Biochemist: What surface does this nanobody cover on its target, a TusA family sulfurtransferase from Halobacteria?

The target sequence is MSEHDPDVTVDSRGATCPGPLMDLIGTVKESEEGTVIDLLTGDSGSKNDVPDWLDEAGHEHLGTVQADDHWRISIRV

The starting nanobody, numbered sequentially rather than by an antibody scheme, is EVQLLESGGGEVQPGGSLRLSCAASGFTVSGAHMSWYRQAPGKQREWVSVIIEGDFPIYAESVKGRFTISRDNAKNTLYLQMSSLRAEDTAVYYCAKSDDVRSAWFAEYVEYWGQGTLVTVKP

Co-folded model of the target and the binder:
Amino acid sequence: MSEHDPDVTVDSRGATCPGPLMDLIGTVKESEEGTVIDLLTGDSGSKNDVPDWLDEAGHEHLGTVQADDHWRISIRV
Amino acid sequence: EVQLLESGGGEVQPGGSLRLSCAASGFTVSGAHMSWYRQAPGKQREWVSVIIEGDFPIYAESVKGRFTISRDNAKNTLYLQMSSLRAEDTAVYYCAKSDDVRSAWFAEYVEYWGQGTLVTVKP
């Protein structure tokens, strides 16, 4: 079963907190409701902060997948 | 013209508290991404905290739980409440404004800086 094909992929690997979350927020502001976004981050602080922000902002956290050297966080605007 | 004016720095003992202020003019702090940075002697300027438009604060791990960023829209002023201060917090603290959230944590992309206010933590 495929999870979700993203409409947008935001590659923030190599950035540290708060960079990945800020990249996500900027992309969300440019996106229509329902847009699926994948955020790529190697920063554990950002990986933990993103779900908190999604909950506060009212967006859906679709899932988080850990690869060898980063996380892929999927969200729906 | 955009201006940022920091105040509230000084000497404090370890474990103490200070509140820094950043009076803004030329724009509304509630509509901007506002950040605090600090620069210790001999080190590069490092990001401390940001409050994005709305009220979502984000902190560097080194200060999380000890510092609180806030703003007073009526006074158009950004604050940094610092507590449980340690010698490693000694630095010049800068207020910063960015128009784009994506650039708010990179010093090289900051649009406007304040003059800085010195915080010294001494035994």

Structural biologist: The site is mostly helical, spanning parts of target G19 to K29 and G45 to A57, plus loop residues A15, C17 and P18. Every structure and binding effect we discuss is computed, not measured.

Biochemist: Let's call the best design so far the template. Choose a label for F106W in the binder's CDR3: beneficial, detrimental or neutral.

Structural biologist: The starting design has no reliable pose, so F106 has no assignable partners. The prediction is neutral. The variant is not reliably placed either, and the template stays.

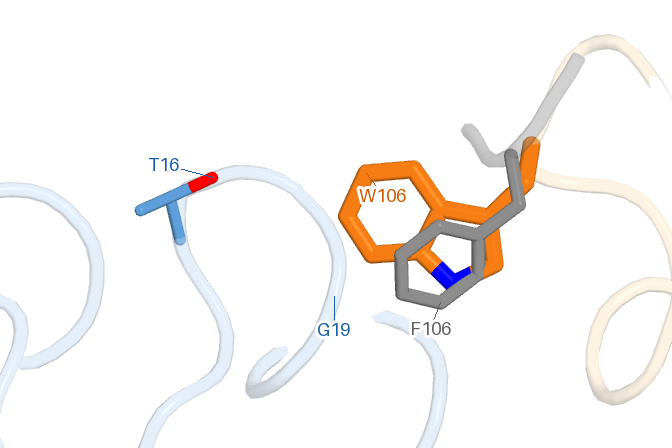
F106W near target T16 and G19, with the old side chain gray, the new one orange and target residues blue. The close-ups each come from a single predicted structure, whose polar contacts are dashed; the description keeps to bonds found in a majority of the models.

Biochemist: Might F56Y/R102M, in CDR2 and CDR3, be expected to bind more poorly?

Structural biologist: The original contacts of both are uncertain. Yes, poorer binding is expected. With the pose still unsettled and two changes at once, I can't single out a cause.

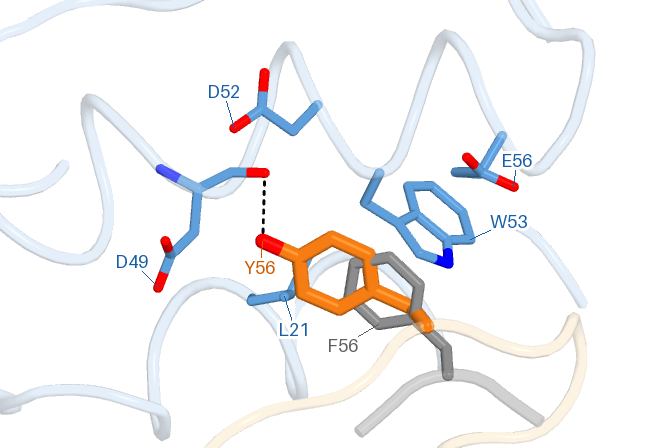
F56Y with target L21, D49, D52, W53 and E56.

Biochemist: I'm tempted to drop R102K from the panel. Would I miss a better binder?

Structural biologist: No, it should bind about the same, so arginine stays. Lysine preserves the positive charge, but neither model establishes what that charge meets.

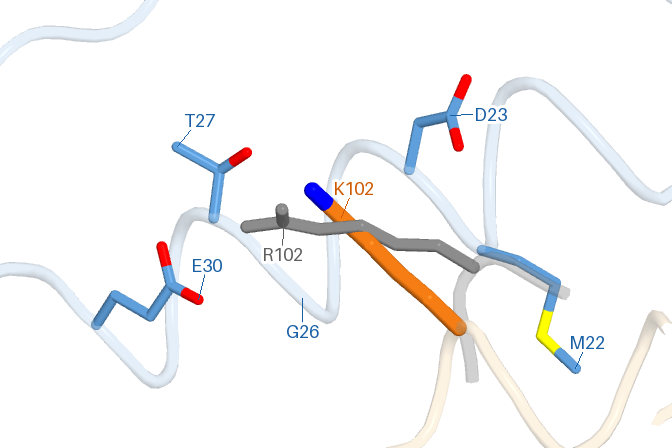
R102K with target M22, D23, G26, T27 and E30.

Biochemist: Say we engineer V101I/R102H into CDR3. Gain, loss or no real change?

Structural biologist: Again I have no dependable starting contacts. No real change is predicted. An extra methylene and a mostly uncharged ring leave the docking unresolved, and neither is kept.

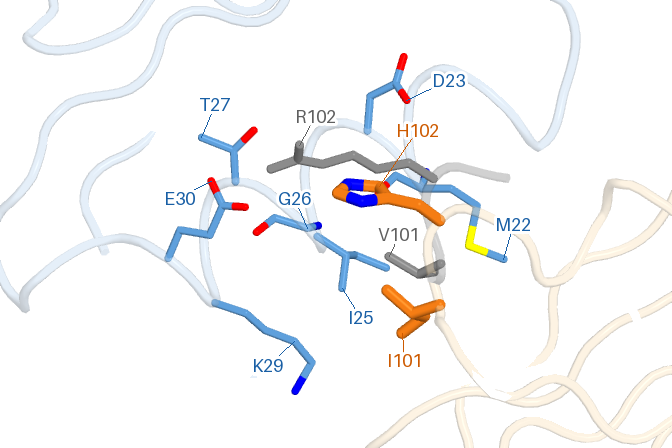
V101I/R102H with target M22, D23, I25, G26, T27, K29 and E30.

Biochemist: Tell me whether G54L, in CDR2, gains or loses affinity.

Structural biologist: Glycine has no side chain to offer. The variant gains predicted affinity and becomes the template. There is now a credible pose, with L54 against target E56 and A57. Leucine probably supplies a nonpolar contact with the alanine methyl and the glutamate's carbon stem.

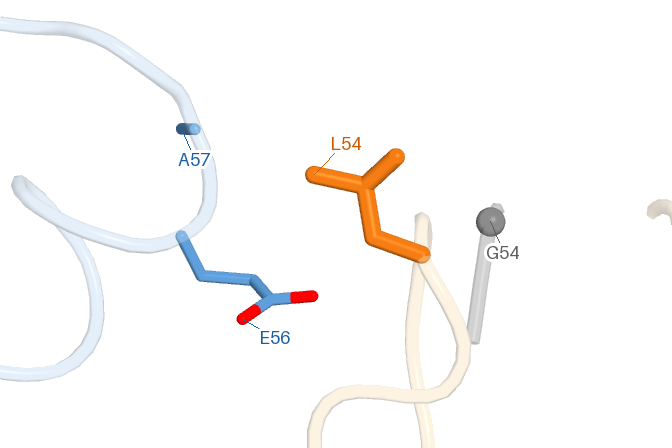
G54L with target E56 and A57.

Biochemist: Predict the direction in which A32K, in CDR1, shifts affinity.

Structural biologist: A32 makes no consistent contact with the target. Affinity likely rises, and the change joins the template. K32 finds no regular partner either, but its neighbour H33 now rests on target M22. The effect may be indirect, through the positioning of the loop.

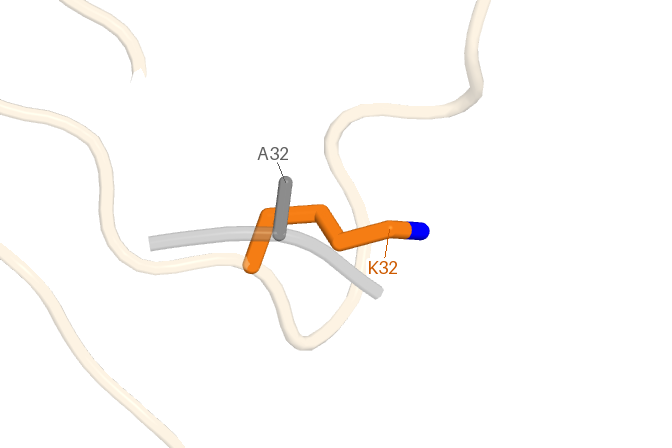
A32K, with no target residue close enough to draw.

Biochemist: Is I52V, in CDR2, beneficial, detrimental or neutral?

Structural biologist: I52 lies against target M22. The prediction is detrimental. Valine still reaches that methionine, and binder R102 even gains a salt bridge to target E30. The contacts don't explain the loss, though the smaller side chain may fit more loosely.

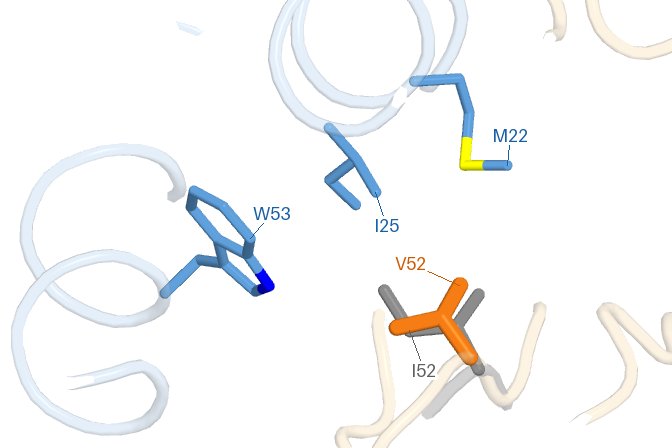
I52V with target M22, I25 and W53.

Biochemist: Would you expect L54H to bind more poorly?

Structural biologist: L54 sits on target E56 and A57. Yes, weaker binding is expected. Histidine meets the same pair, but its polar ring presumably suits their aliphatic surfaces less well. Leucine stays.

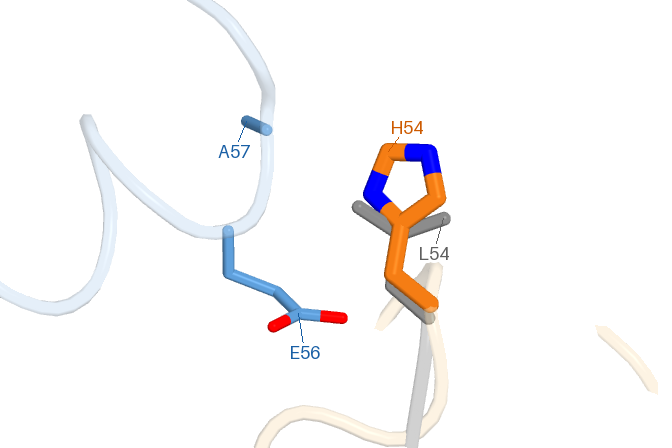
L54H with target E56 and A57.

Biochemist: If I drop I52M/S103T, am I missing a better binder?

Structural biologist: I52 contacts target M22, while S103 in CDR3 only grazes target G19, M22 and D23. No, drop it; predicted binding declines sharply. M52 reaches target M22 and I25, and T103 has no lasting contact. Binder V101 picks up target I25 and binder R102 pairs with target E30, but binder H33 and W47 lose target M22 and C17, respectively. That rearrangement may be costly, though I can't assign it to either change.

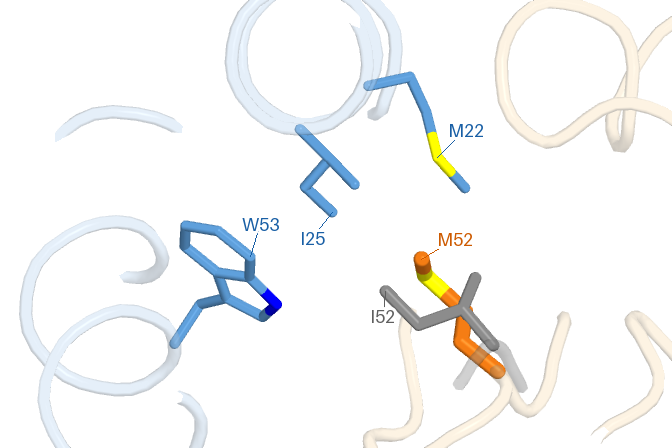
I52M with target M22, I25 and W53.

Biochemist: Say we put in L54Y. Gain, loss or no real change?

Structural biologist: Against leucine, on target E56 and A57, a computed loss. Tyrosine keeps both partners. Binder V101 gains target M22 and binder W105 gains target G19, while binder H33 loses M22. Both rings tried at 54 trail leucine, which suggests that an aliphatic shape fits better.

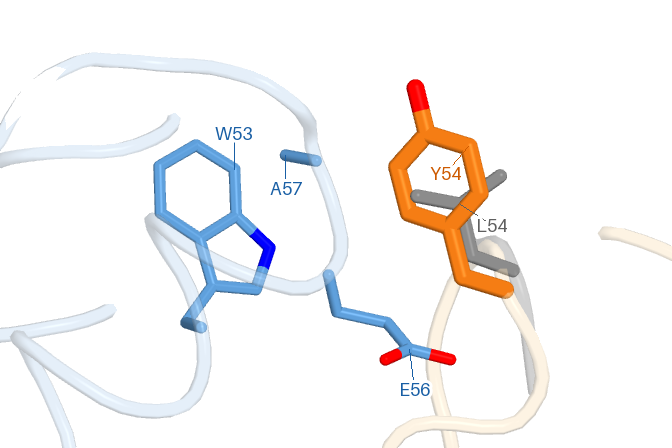
L54Y with target W53, E56 and A57.

Biochemist: Does R102Y gain or lose affinity?

Structural biologist: In the template, R102 lies against target D23 and G26 and hydrogen-bonds to T27. The variant gains modelled affinity and is our new template. Y102 covers target M22, I25, G26 and K29. Glycine leaves the helix face open, so a flat ring can plausibly settle there among the neighbouring nonpolar groups.

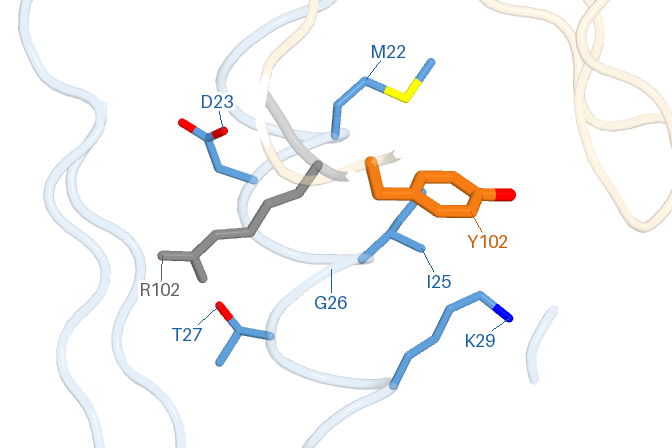
R102Y with target M22, D23, I25, G26, T27 and K29.

Biochemist: Which way does I58V, in CDR2, shift affinity?

Structural biologist: I58 touches target P18 and L21. Neither way; affinity is likely unchanged. Valine keeps the proline and gives up the leucine, so that second contact seems to add little. The template keeps isoleucine.

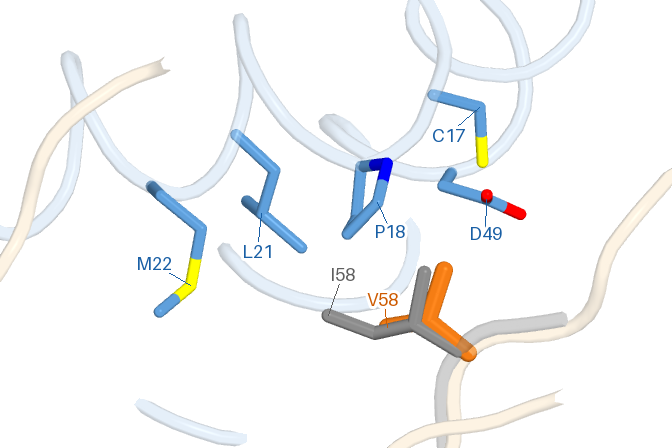
I58V with target C17, P18, L21, M22 and D49.

Biochemist: Label I58V/W105D for me: beneficial, detrimental or neutral?

Structural biologist: I58 has those same partners, and W105 in CDR3 leans on target P18 and M22. The prediction is neutral, so neither change is carried forward. V58 again retains only target P18, and D105 has no persistent contact. Despite its size, the tryptophan appears dispensable here.

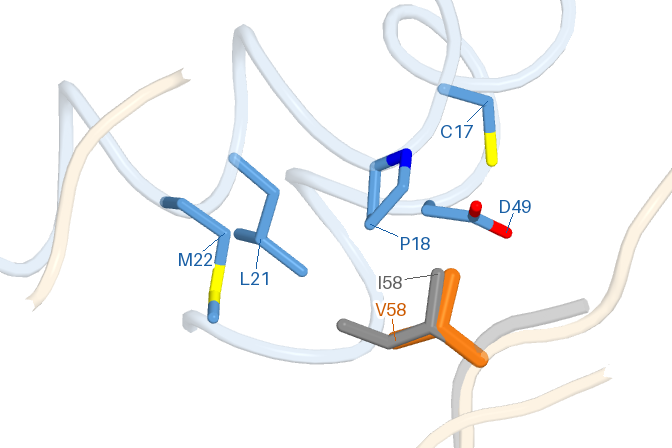
I58V in the paired variant, with target C17, P18, L21, M22 and D49.

Biochemist: Might F56R bind more poorly?

Structural biologist: F56 nestles among target L21, D52, W53 and E56. Yes, far poorer binding is expected. R56 touches target D52 and forms salt bridges with D52 and D55, but the pose shifts. Binder W47 leaves target C17, binder L54 leaves target E56, and binder E53 loses its salt bridge to target K29. Target E56 instead meets binder I52 and E53, the latter through a backbone hydrogen bond, with their two negative charges close together. The new ion pairs apparently cannot replace the aromatic packing.

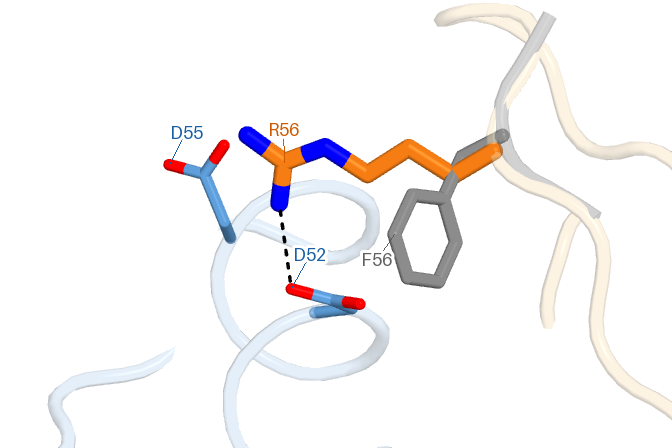
F56R with target D52 and D55, the old binder laid onto the new pose.

Biochemist: I'm tempted to skip F106W on the present template. Would I miss a better binder?

Structural biologist: F106 has no regular target partner here. Yes, keep it; it is predicted to bind better and becomes the template. W106 reaches target P18 and M22, although binder Y102 loses target G26. The larger ring probably covers nonpolar surface that phenylalanine misses. Since the same change is neutral in the starting design, its value may depend on an established pose.

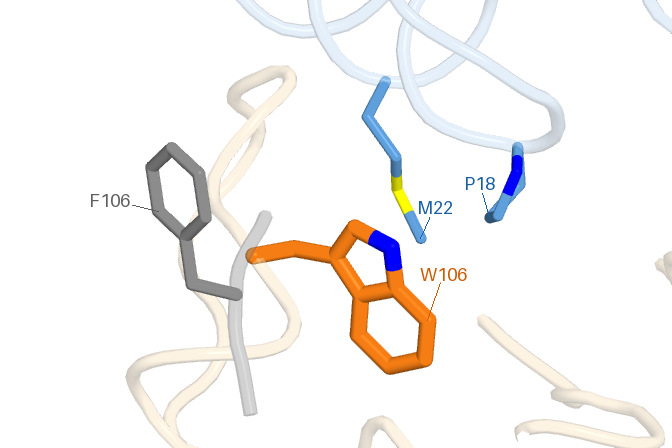
F106W with target P18 and M22.

Biochemist: Suppose we introduce M34L in CDR1. Gain, loss or no real change?

Structural biologist: M34 doesn't consistently engage the target. No real change is predicted. Nor does leucine engage it, and one nonpolar side chain seems to serve as well as the other. Methionine stays.

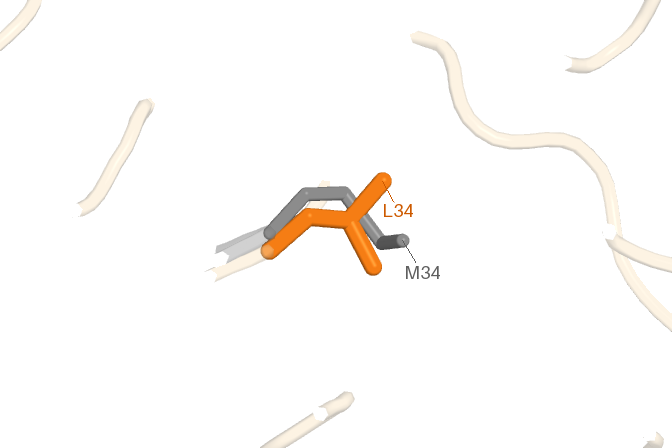
M34L, with no target residue close enough to draw.

Biochemist: Tell me whether F56E/Y102W gains or loses affinity.

Structural biologist: F56 contacts target L21, D52, W53 and E56, and Y102 contacts target M22, I25 and K29. Predicted affinity falls steeply, and the binder can no longer be placed reliably. Glutamate removes a ring and could be repelled by the target's acidic residues, but the bulkier tryptophan may also contribute. Neither change is isolated.

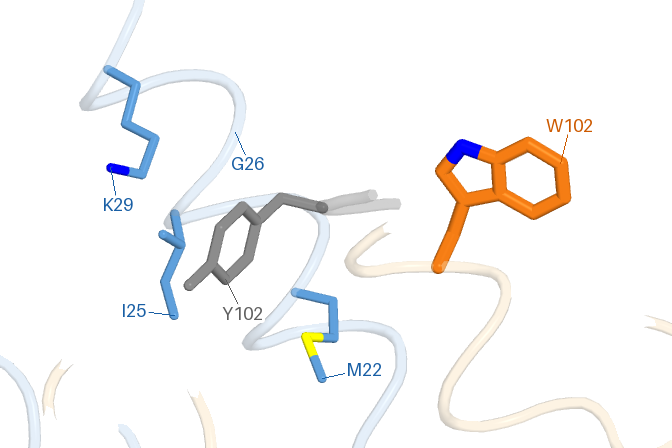
Y102W with target M22, I25, G26 and K29, the variant laid onto the earlier design's pose.

Biochemist: Predict the direction for H33I/W105R.

Structural biologist: H33 in CDR1 touches target M22, while W105 has no stable contact in this template. Upward; affinity likely rises, and both changes are kept. I33 holds on to target M22, R105 has no regular partner, and binder V50 gains target P18. Isoleucine may suit methionine better than a polar histidine does, but the credit belongs to the pair.

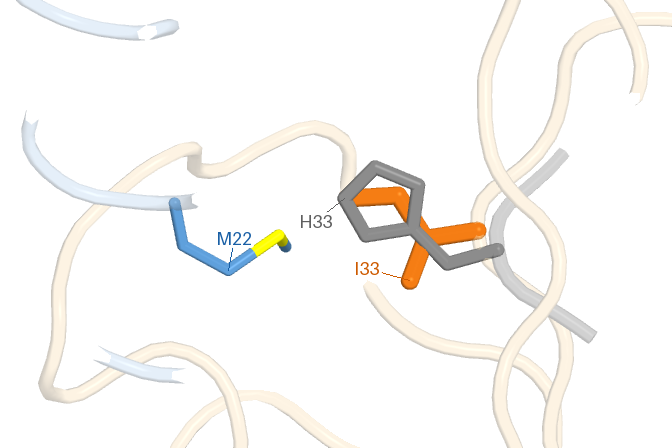
H33I with target M22.

Biochemist: Choose a label for Y102I: beneficial, detrimental or neutral.

Structural biologist: Y102 rests on target M22, I25 and K29. The prediction is detrimental, so tyrosine stays. Isoleucine reaches the same residues and target G26 too, so the partners alone don't explain it. A broad ring may match this helix face better than a branched chain.

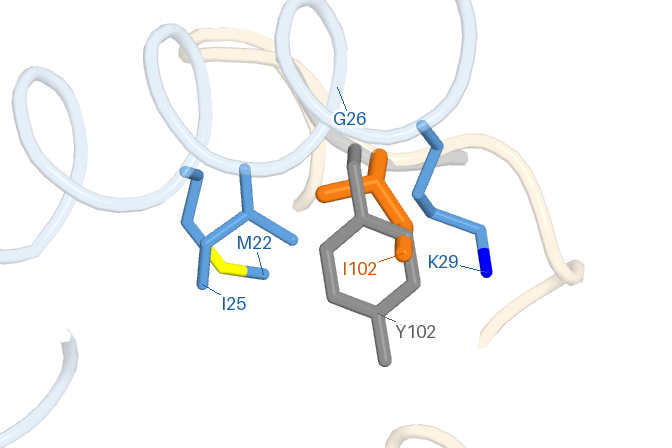
Y102I with target M22, I25, G26 and K29.

Biochemist: Which design comes out best overall?

Structural biologist: The one carrying A32K/H33I/G54L/R102Y/W105R/F106W. It has a confidently modelled interface and is predicted to bind far better than the start.

Its sequence is EVQLLESGGGEVQPGGSLRLSCAASGFTVSGKIMSWYRQAPGKQREWVSVIIELDFPIYAESVKGRFTISRDNAKNTLYLQMSSLRAEDTAVYYCAKSDDVYSARWAEYVEYWGQGTLVTVKP

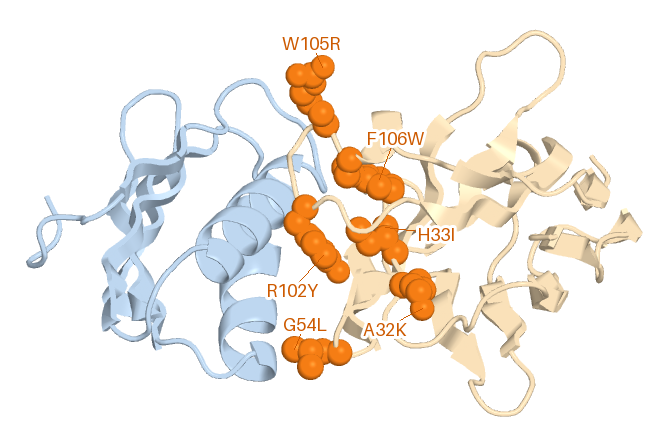
The whole final complex, with the target pale blue, the binder pale orange and side chains that differ from the start as orange spheres.

Biochemist: So what does this target want from a binder?

Structural biologist: The predictions favor nonpolar cover for target P18 and M22. Binder I33, I52, Y102 and W106 surround the methionine, while V50, I58, W106 and framework W47 meet the proline. Binder F56 spans target L21 and the other helix around W53, with binder L54 nearby on target E56 and A57. Polar links complete the model, though no variant tests them directly: salt bridges from binder E53 to target K29 and binder K64 to target D49, and a backbone hydrogen bond between binder A104 and target D23.

On the binder, they favor leucine at 54, phenylalanine at 56, isoleucine at 52, tyrosine at 102 and, once the pose is established, tryptophan at 106. K32 and the I33/R105 pair also help, while 58 tolerates valine and 34 tolerates leucine. They argue against charge at 56, histidine or tyrosine at 54, shortening 52, and trading the ring at 102 for isoleucine. Here, an added salt bridge looks like a poor exchange for well-fitted packing.